# Mutating a minibinder against an archease domain

The target was a bacterial archease domain-containing protein.

Target sequence: MRSPKRSGFRSIAHTADVGFKLYGETLADIFVQGAHALYGMMVDRRRLRALESRMVAVDAPDREALLIAWLNHLLYLFDTTGFLGKQIDILDLSDVNLGARMQGEKLDPERHDLKTGVKAATYHKLAVRQTQAGWEATVIFDL

Starting binder: MDDDWDDDWFDRLFIIIMRRWYFRLELRAEAFERRGGSSSEESRRRFDRKMENIEEAYEKRFGELEEEYERRKKRRKKR

All structures and binding effects described here, however plausible, were computed rather than measured.

## Step 1: I17F

I17F, in the binder's first helix, made predicted binding far weaker than that of the starting design, which remained the baseline. The isoleucine had rested against the target's D79. With phenylalanine, the binder could not be placed reliably, perhaps because the ring needed more room.

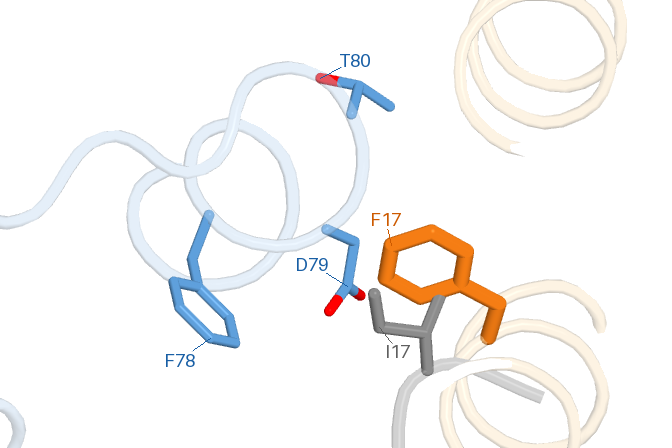
I17F near target residues F78, D79 and T80, with the old side chain in gray, the new one in orange and the target's residues in blue. These views use one predicted model apiece and draw its polar contacts as dashes; some don't hold up in repeat predictions, and the text doesn't count them.

## Step 2: I17K

I17K came out far behind in the prediction. Lysine might have paired with the target's acidic D79, yet no convincing binding mode emerged. Together with step 1, this suggested that the position suited a compact, nonpolar side chain.

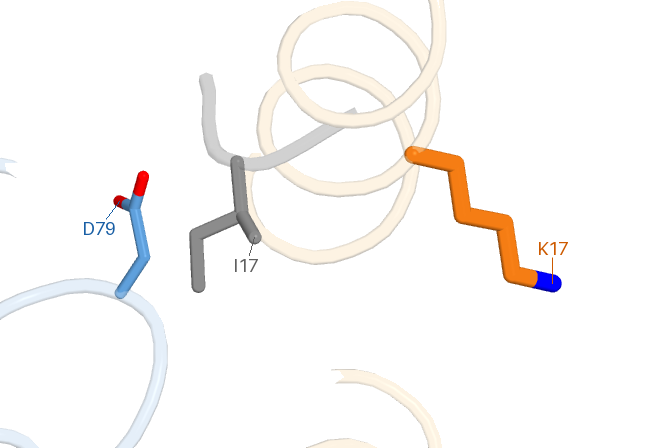
I17K beside target D79, with the variant laid onto the earlier design's pose.

## Step 3: I54L

With I54L, in the second helix, predicted binding was stronger, and this variant became the baseline. Both side chains touched the target's Y76, so the contacts alone did not explain the gain. Leucine branches farther from the backbone and generally favors helices, which may have improved the fit or steadied the helix.

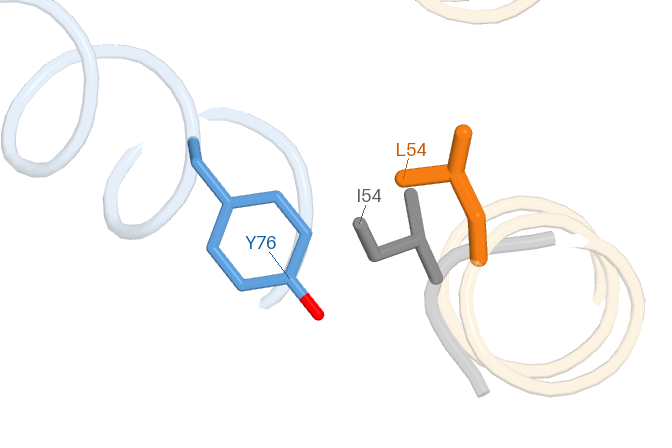
I54L next to target Y76.

## Step 4: L13E+R20D

The first-helix pair L13E+R20D left predicted binding far weaker. L13 had nestled among the target's F78, L107 and L114, while R20 had formed a salt bridge with target D79. The variant had no reliable placement. A charge in a greasy patch and an acid facing another acid were both plausible causes.

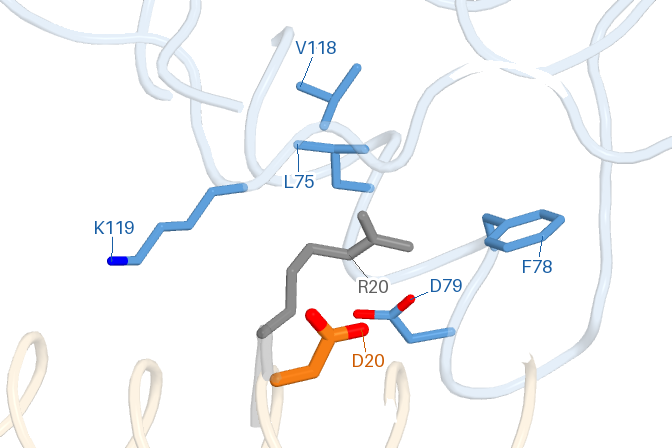
R20D near target L75, D79, V118 and K119, with the variant laid onto the earlier design's pose.

## Step 5: L13Y+E26S

L13Y+E26S fell far behind the baseline in the prediction, with no trustworthy bound structure. E26, in the first helix, had made no lasting contact with the target. Suspicion therefore fell on the bulkier tyrosine in L13's hydrophobic site, although this pair could not separate the two effects.

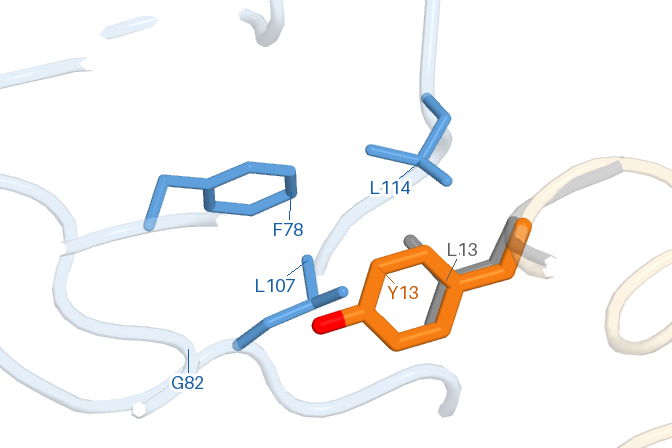
L13Y among target F78, G82, L107 and L114.

## Step 6: W9F+F23Y

Predicted binding was about the same with W9F+F23Y, both in the first helix, and neither was kept. F9 still met the target's L107, P109 and L114, but lost tryptophan's contact with target D108 and its hydrogen bond to the backbone of target H112. Y23 lay against the target's K119 and A120, as F23 had. An aromatic ring seemed sufficient at each site.

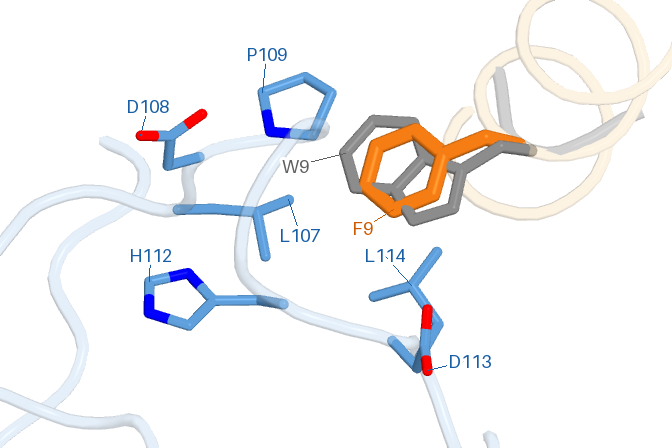
W9F with target L107, D108, P109, H112 and L114.

## Step 7: W9F+L13Y

W9F+L13Y gave much weaker predicted binding. F9 made the same contacts as in step 6, while Y13 touched the target's F78 and L107 but no longer its L114. The binder shifted, its R12 losing a hydrogen bond to the backbone of target K115 and its R72 leaving target P109.

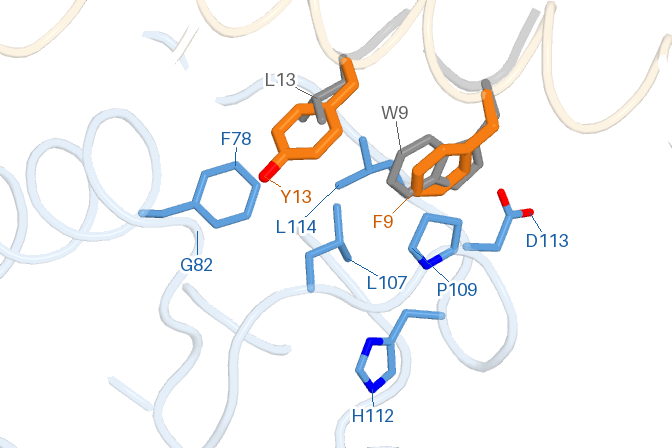
W9F+L13Y with target F78, L107, P109 and L114.

## Step 8: L13Y

On its own, L13Y came out far behind in the prediction. Tyrosine reached the same target residues as leucine, but the binder's R12 lost its hold on target L114 and K115, and its R61 lost a hydrogen bond to the backbone of target D79. The larger ring may have wedged the surfaces apart, which could also account for steps 5 and 7.

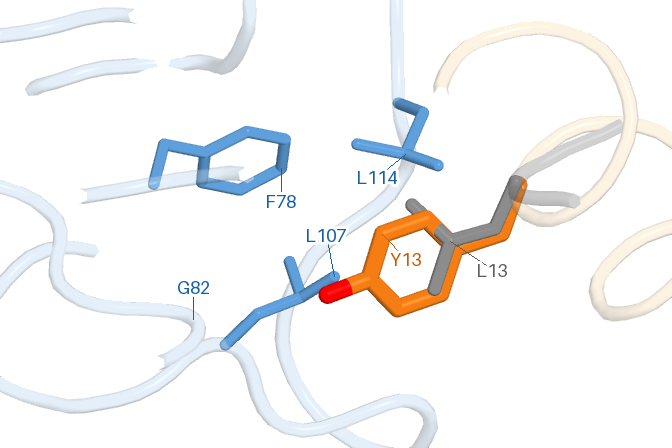
L13Y beside target F78, G82, L107 and L114.

## Step 9: W21F+A29E

W21F+A29E came out ahead in the prediction, and both mutations joined I54L in the baseline. Neither first-helix position touched the target consistently, before or after, so the contacts offered no explanation. An effect on the binder's own fold was possible, but neither mutation could be credited individually.

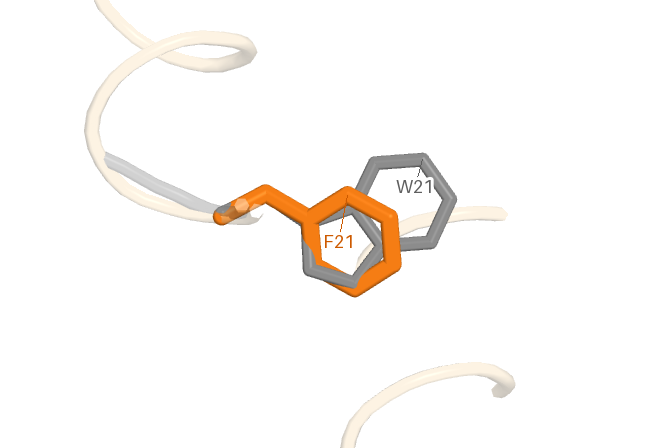
W21F, with no target residue close enough to be drawn.

## Step 10: F23Y

F23Y alone left predicted binding essentially unchanged and was not adopted. Either ring lay against the target's K119 and A120, and the added hydroxyl brought no new hydrogen bond to the target. Elsewhere, the binder's A57 lost contact with target T80 at no evident cost.

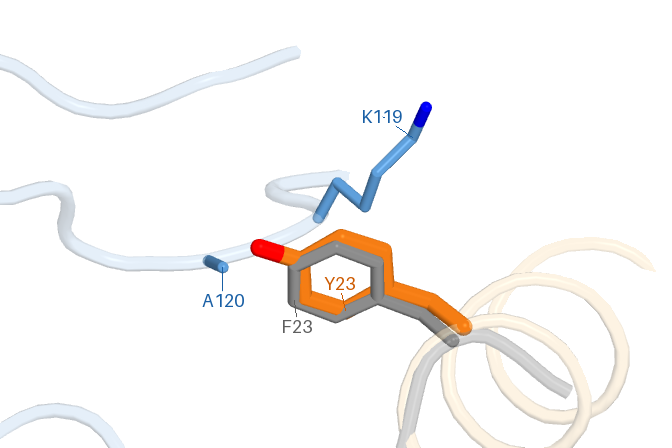
F23Y against target K119 and A120.

## Step 11: R20Q

R20Q weakened predicted binding. Arginine had touched the target's L75, D79 and K119, forming a salt bridge with D79 and a hydrogen bond to the backbone of target V118. Glutamine hydrogen-bonded to D79 and the K119 backbone, but was neutral and no longer reached L75. The binder's R24 took up a salt bridge with target D79, apparently without making up the loss.

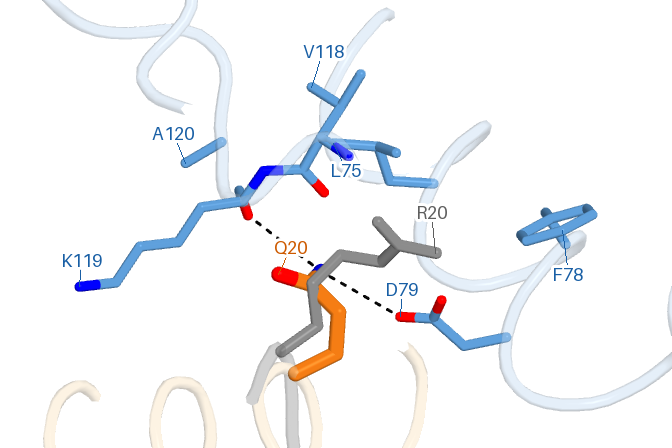
R20Q among target L75, D79, V118 and K119.

## Step 12: W9F+L27A

W9F+L27A finished roughly level with the baseline in the prediction and was not carried forward. F9 again held on to the target's L107, P109 and L114, although the binder's R72 slipped off P109. Position 27, in the first helix, made no persistent target contact as either leucine or alanine.

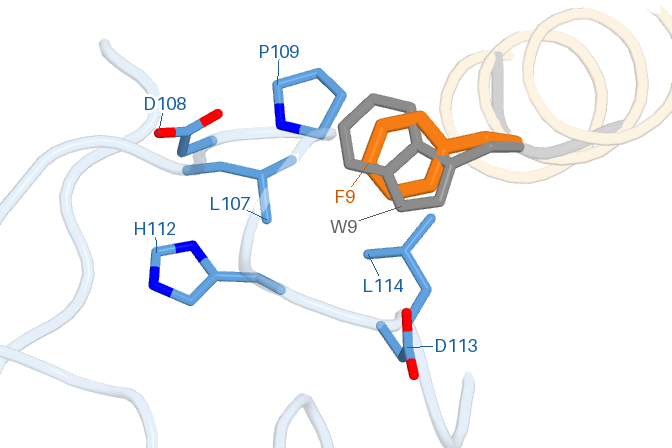
W9F near target L107, P109, H112 and L114.

## Step 13: W9F+L13Y

Applied to the baseline that now carried W21F+A29E, W9F+L13Y made predicted binding weaker. Both rings kept their main hydrophobic partners, but the surroundings rearranged. The binder's R12 traded packing against target L114 for a salt bridge with target D113, and its R61 let go of target D79. New contacts from binder I16 and I17 to target L114 and F78, respectively, apparently did not compensate.

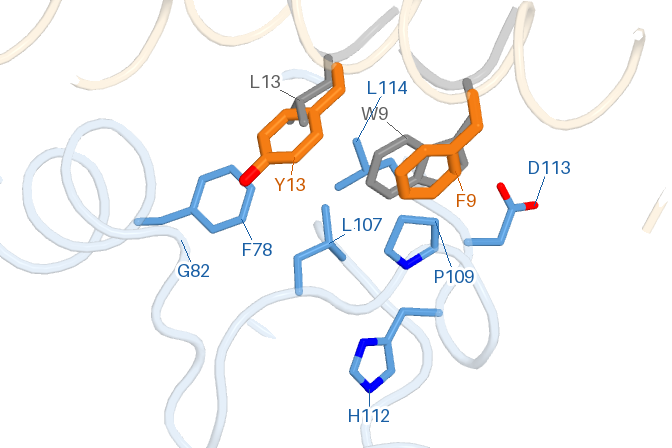
W9F+L13Y with target F78, L107, P109, D113 and L114.

## Step 14: R20W+R72G

Predicted binding was far weaker with R20W+R72G. R72, late in the second helix, had touched the target's P109 and paired with its E110, while R20 had paired with target D79. The binder now sat differently, and neither new residue engaged the target consistently. Losing these salt bridges may have removed what oriented it.

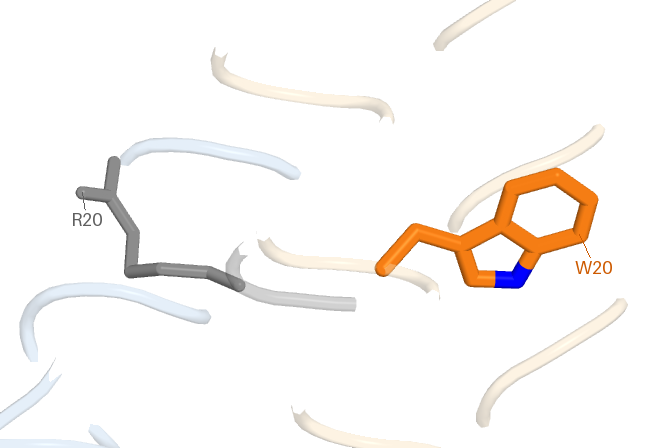
R20W, with the old binder laid onto the new pose and no target residue close enough to be drawn.

## Step 15: R20H+R24Y

R20H+R24Y, a turn apart on the first helix, trailed far behind in the prediction. H20 kept most of arginine's contacts, but its link to target D79 became a hydrogen bond instead of a salt bridge. Y24 still engaged the target's N72 and Y76. One possible cause was that, unlike in step 11, neither position retained an arginine to pair with D79.

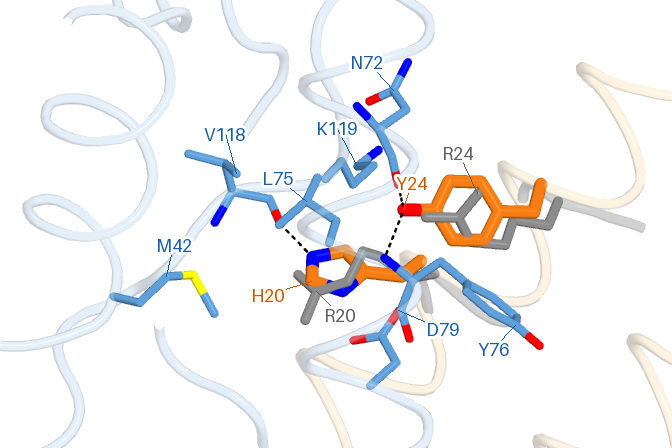
R20H+R24Y with target N72, L75, Y76, D79, V118 and K119.

## Step 16: I15S

I15S made no real difference to predicted binding, and the baseline stayed as it was. This first-helix position had no regular partner on the target with either side chain. The binder's R19 gained a hydrogen bond to the backbone of target L143, without apparent benefit.

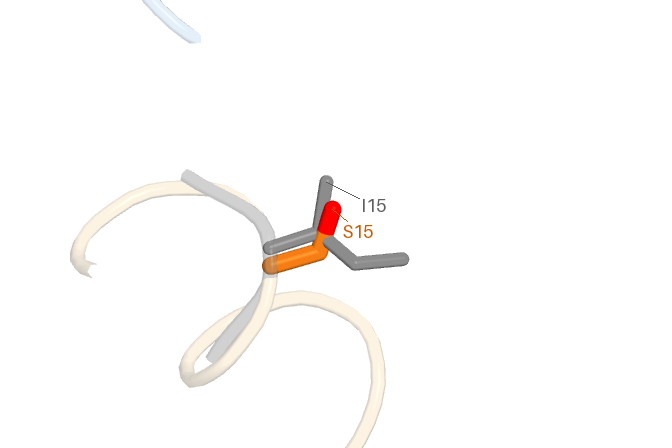
I15S, with no target residue near enough to be shown.

## Step 17: F10W+R20P

With F10W+R20P, the design came out far behind in the prediction and could not be positioned with confidence. F10, in the first helix, had leaned on the target's P109. Proline was the likelier culprit, since it removed R20's salt bridge and tends to break helices, but the larger ring at position 10 may have contributed.

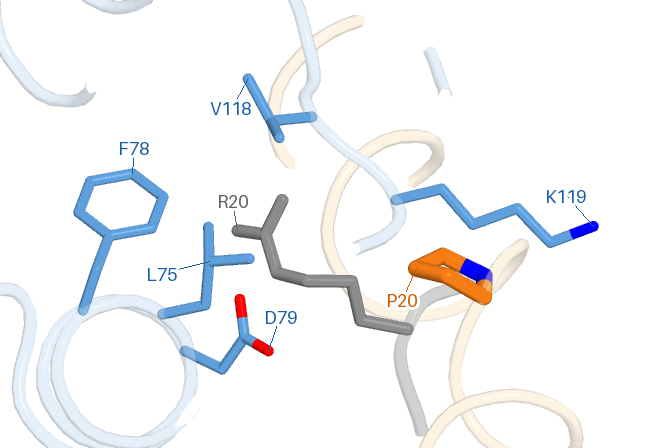
R20P near target L75, F78, D79, V118 and K119.

## Step 18: L54I+R61N

The second-helix pair L54I+R61N made predicted binding much weaker. R61 had stretched across the target's D79, T80 and T81, whereas the shorter asparagine reached only T80. The binder's I54 and Y58 both lost touch with target Y76, and its A57 with target T80, suggesting that this helix had loosened. Because L54I undid step 3, R61N could not take all the blame.

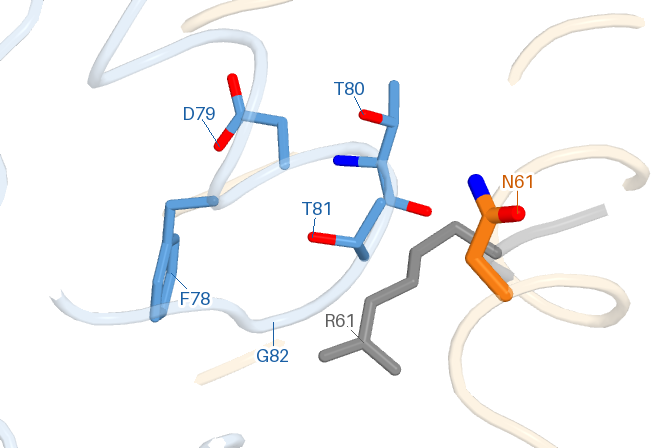
R61N beside target D79, T80 and T81.

## Step 19: F10M

F10M came out behind in the prediction and was not kept. Phenylalanine had rested on the target's P109, while methionine found no stable partner. Aromatic rings often stack well against proline, and a flexible chain probably made a poor substitute.

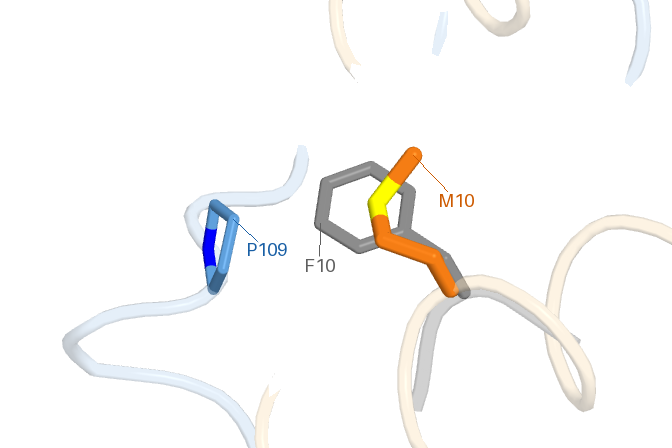
F10M next to target P109.

## The final design: W21F+A29E+I54L

The best design overall was the baseline set in step 9, whose predicted binding was stronger than the starting design's and whose interface was modelled with confidence.

Final binder: MDDDWDDDWFDRLFIIIMRRFYFRLELREEAFERRGGSSSEESRRRFDRKMENLEEAYEKRFGELEEEYERRKKRRKKR

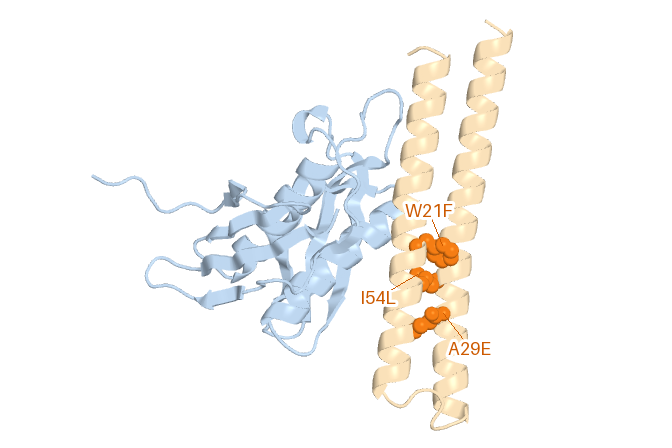
The whole final complex, with the target in pale blue, the binder in pale orange and the side chains that differ from the start as orange spheres.

## What this target wants from a binder

The predictions favored well-fitting hydrophobic side chains over the target's F78, L107, P109 and L114. On the binder, that meant leucine at 13, phenylalanine rather than methionine at 10, and tryptophan or phenylalanine at 9. Either phenylalanine or tyrosine served at binder position 23, against the target's K119 and A120.

Around the target's D79, they favored arginine at binder position 20, with its reach and positive charge, and isoleucine at 17. On the second helix, leucine at 54 was preferred to isoleucine against target Y76. The binder's R24, R61 and R72 looked worth keeping, though each was changed only alongside another residue. Its Y58 also hydrogen-bonded to target D79 but was never varied.

The predictions argued against tyrosine at binder position 13, phenylalanine or lysine at 17, and every variant that replaced R20. Positions away from the interface still deserved attention, since W21F+A29E strengthened predicted binding without any lasting contact with the target.